Client: The target is a protein from Candidatus Kaiserbacteria containing a type II secretion system GspG C-terminal domain. What is its binding site like?

Consultant: It combines a largely polar helical surface with loops rich in proline, glycine and tyrosine. All structures and outcomes here come from computed interfaces, not from binding measurements.

Client: The target sequence is: MLSSIILASLNGARKKGRDARRLSDLKQMQTALELHYSDNKAYPATLLPLVPASMAAVPTDPGSSSYTYISNTTNNNYYCIGATLEGTVPAPADGCDGAVQGGGFVEPTGNYRVGP

The starting nanobody is: EVQLVESGGGLVQAGGSLRLSCAASGSISDSNSMRWYRQAPGKQRELVASILFGGRIFYVDSVKGRFTISRDNAENTLYLQMNSLKPEDTAVYYCWDRKFSSLIDAYWGQGTQVTVSS

This is the structural model for those sequences.
């Protein structure tokens, strides 16, 4: 009872915790990106220019994955952030569909993507 | 909490037009992104059109030139003008609203049925 059931419950809770952090990180990055866009009428090519003015640091994935940030480098008016969730993926999983406007936009990695 | 109510769906012959409305119970002036999605029977819900804060608009290729998304912040209403309708446009159409204050949590409408007969 204790070893197997407790380990399964702890692993489930740890996955849920990592996904909650991932969703929180995505919200933080999206908020910073919109503040940046408000000031610059453009999204940055990377997340680095958001620091420190719009966010304290660029968050990193709490597990073995990574976040992928891609912007439309032709006109700087679109972005997509990809993450890999371990549990249930909220609908819609591809929140960047229709984001490809041509030039410079590389398909983001991950099973959950958010855009403007 | 914001509530979204779609209207304007119905039965129309191919080549016809419909205008969908999405009335919000609160202000849409602080919406980061508003969208129309659609879901045909047995298919996944798919993006149709987006209008972002600042007025930027995106359409999926299958509706470009036929559909027009717009918003009226004074009336707290999102619109979808659908022209040159085809049977493959048959679906339940959903309004979607994402606020700056909650960029992960979006509000969904309950949907309005659009049926295009050949």
């Amino acid at each position: 009872m204790l070893s197997s059931i407790i380990l399964a419950s702890l692993n489930g809770a740890r996955k849920k915790g990592r996904d909650a952090r991932r969703l929180s990180d995505l919200k933080q990055m999206q908020t910073a990106l919109e503040l940046h866009y408000s000031d610059n009428k453009a999204y940055p090519a990377t997340l680095l220019p958001l620091v420190p003015a719009s966010m304290a640091a660029v968050p990193t994935d709490p597990g073995s994955s990574s976040y992928t940030y891609i912007s439309n480098t032709t006109n700087n008016n679109y972005y997509c952030i990809g993450a890999t969730l371990e549990g249930t993926v909220p609908a819609p999983a591809d929140g960047c569909d229709g984001a490809v406007q041509g030039g410079g936009f590389v398909e983001p990695t991950g099973n959950y993507r958010v855009g403007p | 909490e914001v509530q979204l109510v779609e209207s304007g769906g119905g039965l129309v012959q191919a080549g016809g037009s419909l205008r969908l409305s999405c009335a919000a119970s609160g202000s849409i002036s602080d919406s980061n992104s508003m969208r129309w999605y659609r879901q045909a029977p047995g298919k996944q819900r798919e993006l149709v059109a987006s209008i972002l804060f600042g007025g930027r608009i995106f359409y999926v290729d299958s509706v470009k030139g036929r559909f027009t998304i717009s918003r009226d912040n004074a009336e707290n209403t999102l619109y979808l003008q659908m022209n040159s309708l085809k049977p493959e446009d048959t679906a339940v159409y959903y309004c979607w609203d994402r606020k700056f204050s909650s960029l992960i949590d979006a509000y969904w409408g309950q949907g309005t049925q659009v049926t295009v007969s050949s």

How do they meet?

Consultant: I number each chain sequentially, without an antibody scheme. Binder Arg35 in CDR1 and Arg98 in CDR3 hydrogen-bond to the backbone at the target's C-terminus. In CDR2, Leu52 rests on target Pro116, while Arg56 and Phe58 meet target tyrosines. Framework Tyr37 and Trp108 lie against target Pro92.

Client: What does p.Arg56Val do?

Consultant: It is predicted to weaken binding. Arginine lies against target Tyr37 and Tyr43, hydrogen-bonding to Tyr43 and the Asn77 backbone. Valine lacks that reach and those donors, which may explain why the variant cannot be placed reliably.

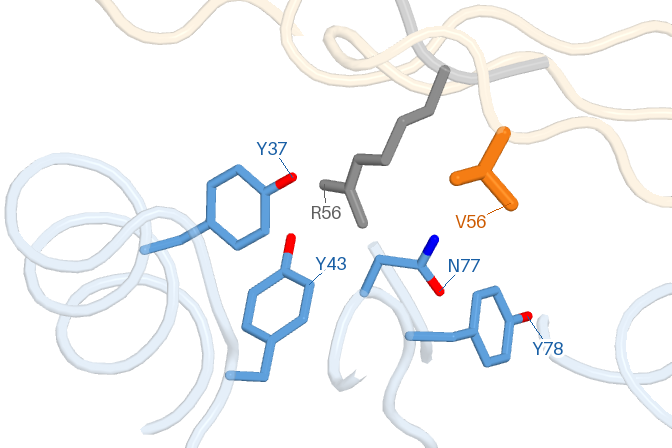
Binder p.Arg56Val, with the old side chain gray, the new one orange, and target Tyr37, Tyr43, Asn77 and Tyr78 blue. In every panel, a dashed line is a polar contact in that particular model; the discussion ignores those that don't recur across predictions.

Client: And p.Leu103Ser, in CDR3?

Consultant: Predicted binding is reduced. Leucine only grazes target Lys27, yet the serine variant has no dependable binding arrangement. So slight a contact does not explain the loss.

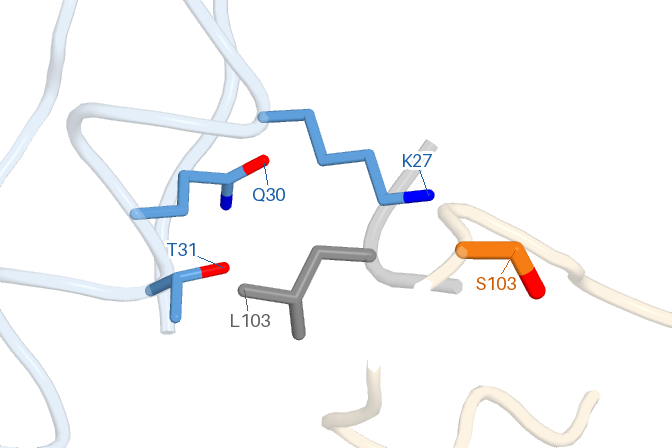
Binder p.Leu103Ser, overlaid on the parent pose near target Lys27, Gln30 and Thr31.

Client: What about p.Phe100Leu?

Consultant: This variant is predicted to bind much more tightly and becomes the parent sequence. The CDR3 phenylalanine rests on target Glu34, whereas leucine sits against target Gln30. Binder Arg56 gains a salt bridge to that Glu34, and binder Phe58 gains contact with target Val100. The smaller side chain may fit the helix better, letting CDR2 settle.

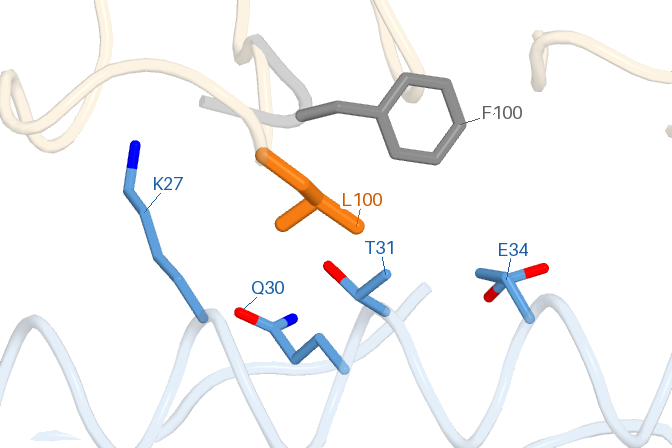
Binder p.Phe100Leu, overlaid in the variant's pose near target Lys27, Gln30, Thr31 and Glu34.

Client: How does p.Leu103Lys fare?

Consultant: It is predicted to bind more weakly. Both side chains merely brush target Lys27. Charge repulsion would not account for the serine result, so leucine may instead support the loop's shape.

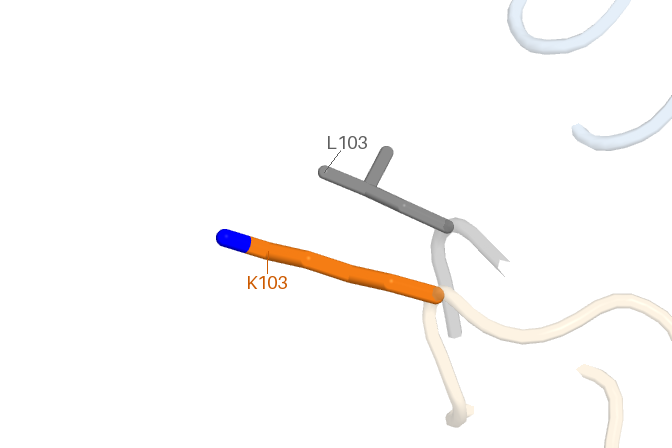
Binder p.Leu103Lys, with no target residue close enough to draw.

Client: What happens with p.Arg35Asp?

Consultant: Predicted binding is greatly reduced. Arginine hydrogen-bonds to the backbones of target Gly95 and Pro116. Aspartate is shorter and cannot donate those bonds, a likely reason no convincing complex emerges.

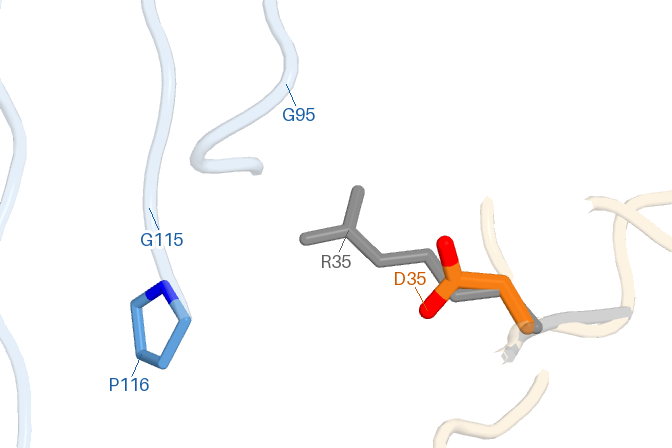
Binder p.Arg35Asp, overlaid on the parent pose near target Gly95, Gly115 and Pro116.

Client: And p.Phe58Glu/p.Tyr59Asn/p.Leu103Phe?

Consultant: Together they are predicted to be very harmful. Glu58 keeps contact with target Val100 and hydrogen-bonds to target Gln101, but gives up target Tyr78. Asn59, like tyrosine, only skims Val100, and Phe103 finds no lasting partner. Binder Arg56 also loses its salt bridge and its packing against target Tyr43. Uncovering Tyr78 may be costly, but no mutation is isolated.

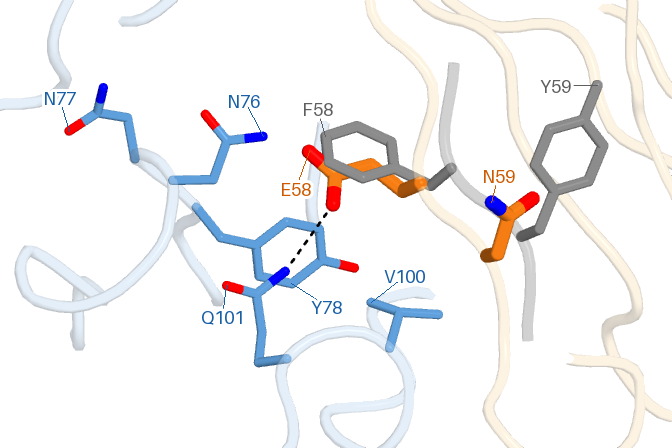
Binder p.Phe58Glu/p.Tyr59Asn beside target Tyr78, Val100 and Gln101.

Client: What about p.Phe58Trp/p.Leu100Met/p.Asp105Glu?

Consultant: That set is predicted to weaken binding sharply. In the parent sequence, Phe58 meets target Tyr78 and Val100, Leu100 meets target Gln30, and Asp105 meets target Pro90. The longer replacements might fit poorly, but without a reliable pose the cause stays open.

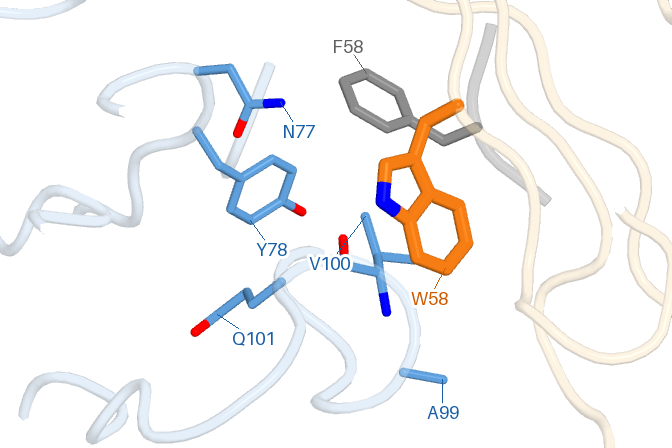
Binder p.Phe58Trp beside target Tyr78, Ala99 and Val100.

Client: What does p.Ile104Glu do?

Consultant: It is predicted to be very harmful. The backbone hydrogen bond from position 104 to target Lys27 survives, but the one from binder Lys99 goes. Binder Leu100 trades target Gln30 for Glu34, which binder Phe53 now also touches, and binder Trp96 leaves target Pro92. An acid near lysine looks attractive, yet here it seems to rearrange CDR3.

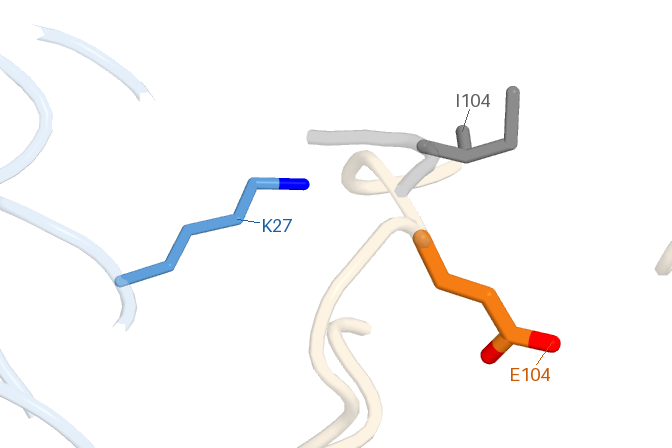
Binder p.Ile104Glu, overlaid in the variant's pose near target Lys27.

Client: And p.Arg35Leu?

Consultant: The variant is predicted to bind far more weakly, and its placement is uncertain. Leucine, like aspartate, cannot replace the bonds to target Gly95 and Pro116, suggesting that losing arginine matters even without an added negative charge.

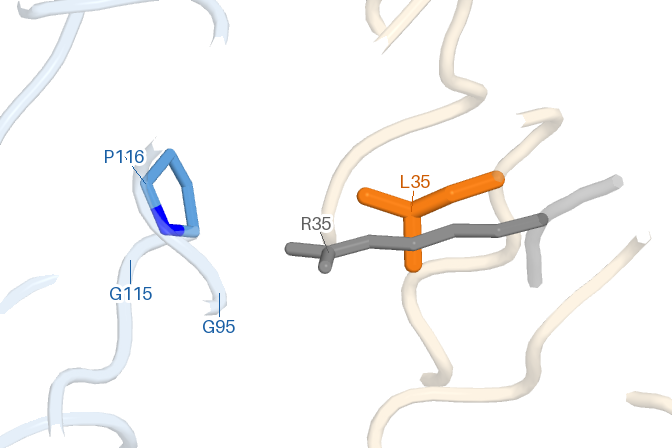
Binder p.Arg35Leu beside target Gly95, Gly115 and Pro116.

Client: How does p.Arg56Met/p.Phe58Ile/p.Ile104Gln compare?

Consultant: Predicted binding is much reduced. Met56 simply rests on target Asn77, without arginine's salt bridge, hydrogen bonds or tyrosine contacts. Ile58 keeps target Tyr78 but not Val100, and Gln104 loses the backbone bond to target Lys27. Arginine's removal is a plausible cause, given the valine result, though the effects are entangled.

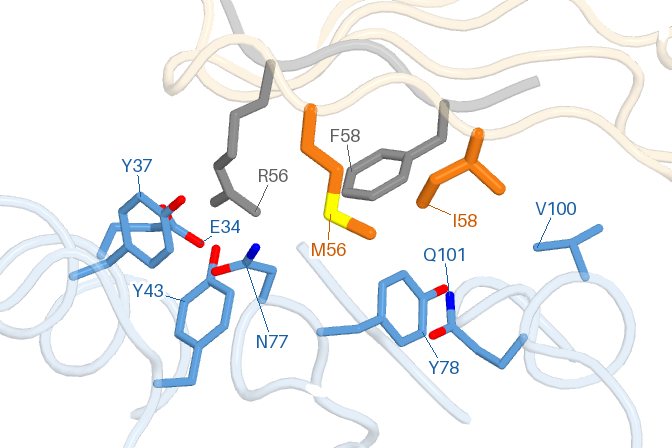
Binder p.Arg56Met/p.Phe58Ile beside target Glu34, Tyr37, Tyr43, Asn77 and Tyr78.

Client: What about p.Leu52Trp?

Consultant: It is predicted to weaken binding greatly. Leucine sits on target Pro116, whereas tryptophan reaches target Tyr78 and Val100, and the nanobody shifts. Some new contacts form, but binder Tyr37 leaves target Pro92, and binder Arg56 loses target Glu34 and Tyr37. The ring is probably too bulky for the original fit.

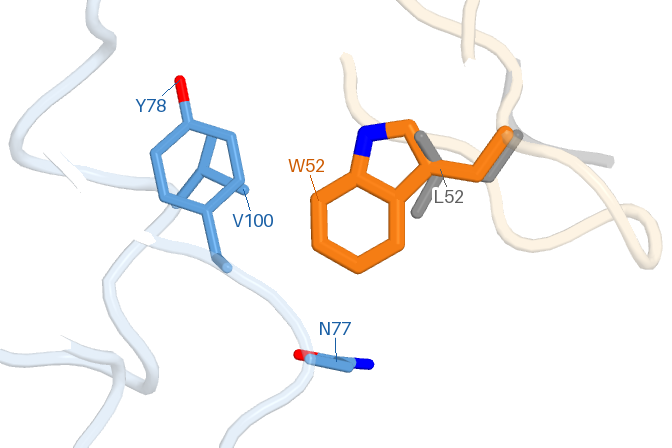
Binder p.Leu52Trp, overlaid in the variant's pose near target Asn77, Tyr78 and Val100.

Client: And p.Phe58Ile/p.Tyr59Asp/p.Ile104Val?

Consultant: This combination is predicted to strengthen binding and joins Leu100 in the parent sequence. Ile58 contacts target Tyr78 and Pro116, instead of Tyr78 and Val100. Asp59 forms a backbone-to-backbone hydrogen bond with target Val100, which binder Asp61 now also touches. Val104 keeps the backbone bond to target Lys27.

Binder Arg56 loses its salt bridge and its packing on target Tyr43, and binder Leu47 leaves target Asp97, so those contacts appear dispensable. Smaller residues at 58 and 59 may let the backbones approach, but the credit belongs to the set.

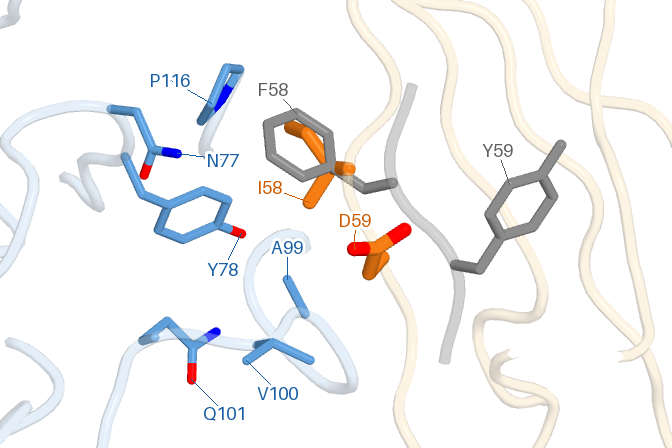
Binder p.Phe58Ile/p.Tyr59Asp beside target Tyr78, Val100 and Pro116.

Client: What happens with p.Ile58Phe/p.Asp59Tyr/p.Leu100Phe?

Consultant: Restoring these aromatics is predicted to be very harmful. The nanobody moves, Phe58 exchanges target Pro116 for Val100, and Tyr59 lacks the backbone bond. Phe100 loses leucine's hold on target Lys27 and Gln30, while binder Lys99 and Ser102 lose their backbone bonds to Lys27. This fits a preference for smaller residues at these patches.

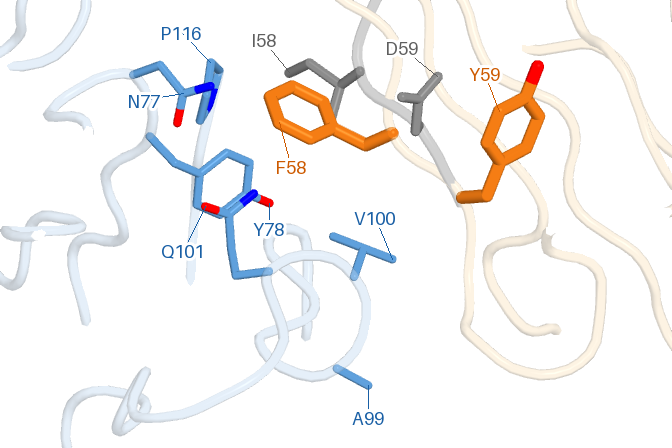
Binder p.Ile58Phe/p.Asp59Tyr beside target Tyr78, Val100 and Pro116.

Client: And p.Ile58Tyr/p.Asp59Ser/p.Leu100Phe?

Consultant: It is predicted to bind much more weakly. Tyr58 keeps target Tyr78 and adds a hydrogen bond to the target Asn77 backbone, but Ser59 hardly reaches target Val100. Phe100 again has no stable partner, and binder Val104 loses its bond to target Lys27. A small residue at 59 is apparently not enough.

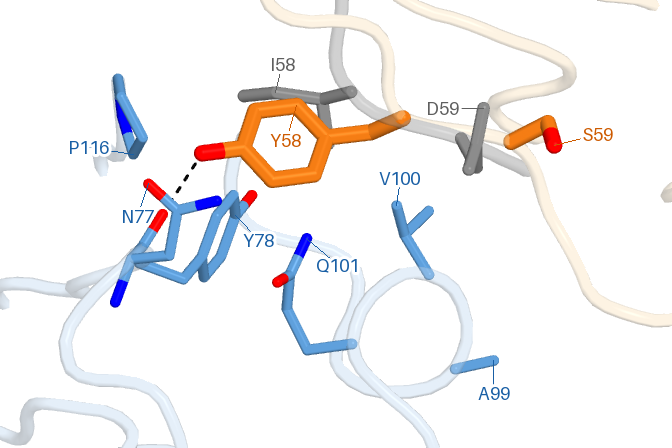
Binder p.Ile58Tyr/p.Asp59Ser beside target Asn77, Tyr78 and Val100.

Client: What does p.Asp105Glu do alone?

Consultant: Predicted binding is sharply reduced. Aspartate lies against target Pro90, while glutamate only grazes target Lys27. Farther away, binder Asp59 and Asp61 lose their contacts with target Val100. The charge is unchanged, so the extra length probably disturbs the fit.

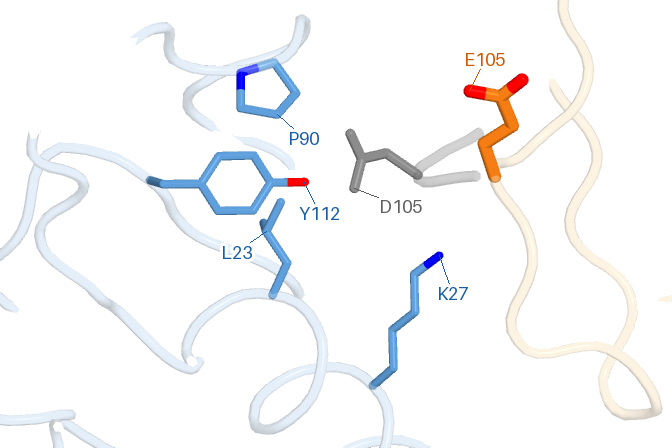
Binder p.Asp105Glu beside target Leu23, Lys27, Pro90 and Tyr112.

Client: And p.Ser33Met/p.Ile58Met/p.Ser102Asn?

Consultant: The trio is predicted to weaken binding greatly. In the parent sequence, Ser33 in CDR1 skims target Pro116, Ile58 meets target Tyr78 and Pro116, and the Ser102 backbone bonds to target Lys27. Two methionines might crowd Pro116, but the variant has no trustworthy placement, so no single mutation can be blamed.

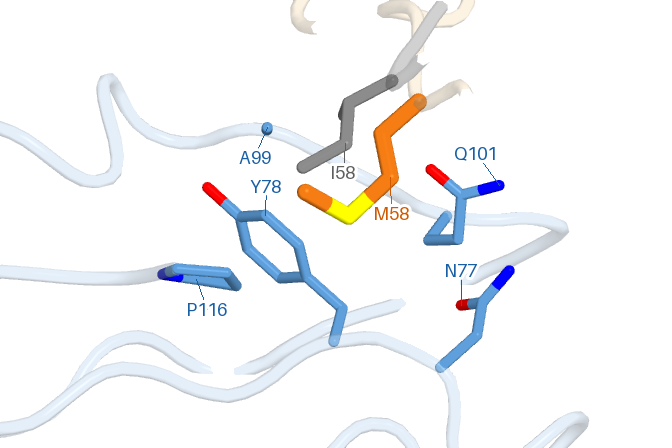
Binder p.Ile58Met beside target Asn77, Tyr78 and Pro116.

Client: How about p.Asp59Ile?

Consultant: It is predicted to be harmful. The backbone bond to target Val100 disappears, binder Asp61 leaves that residue, and binder Ile58 leaves target Pro116. Although the bond uses backbone atoms, the side chain may determine whether they line up.

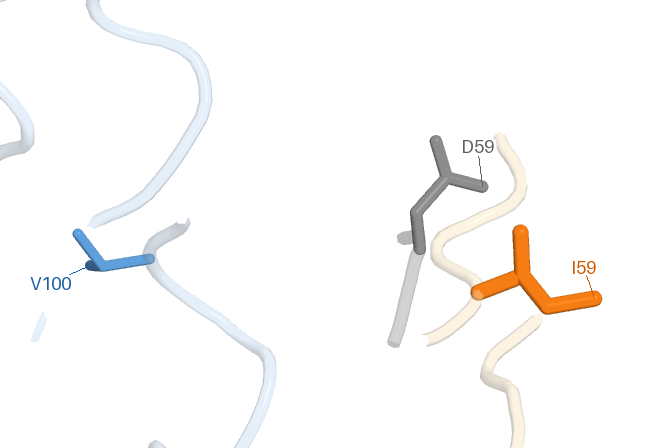
Binder p.Asp59Ile beside target Val100.

Client: Which design comes out best overall?

Consultant: It carries p.Phe58Ile/p.Tyr59Asp/p.Phe100Leu/p.Ile104Val and is predicted to bind far more tightly than the starting nanobody, with a confidently modelled interface. Its sequence is: EVQLVESGGGLVQAGGSLRLSCAASGSISDSNSMRWYRQAPGKQRELVASILFGGRIIDVDSVKGRFTISRDNAENTLYLQMNSLKPEDTAVYYCWDRKLSSLVDAYWGQGTQVTVSS

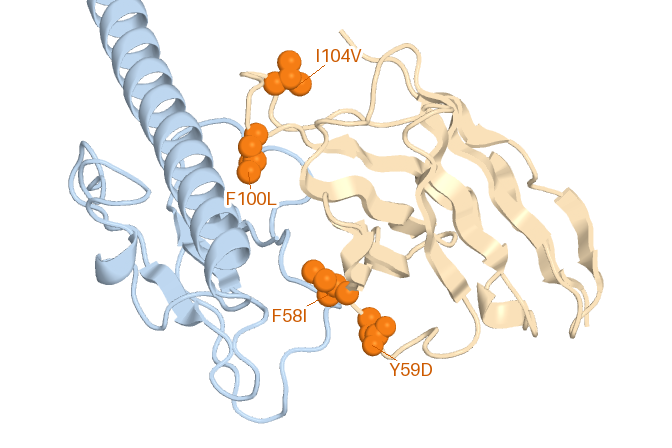
The final complex, with the target pale blue, the binder pale orange and the changed side chains as orange spheres.

Client: What does this target want from a binder?

Consultant: The predictions favor arginine at binder positions 35 and 56, one bonding to the backbones of target Gly95 and Pro116, the other to target Tyr43 and Asn77. They favor medium aliphatic side chains for packing: Leu52 and Ile58 around target Pro116 and Tyr78, and Leu100 against target Lys27 and Gln30. Aspartate suits position 59, beside target Val100, and position 105, beside target Pro90.

The CDR3 backbone holds target Lys27 through positions 99, 102 and 104, with leucine preferred at 103 and valine or isoleucine at 104. Binder Tyr37 and Trp108 cover target Pro92, and binder Arg98 bonds to target Gly115, though no variant tests these three. The predictions argue against replacing either favored arginine, putting bulky rings at 52 or 100, placing an acid at 104, or lengthening Asp105.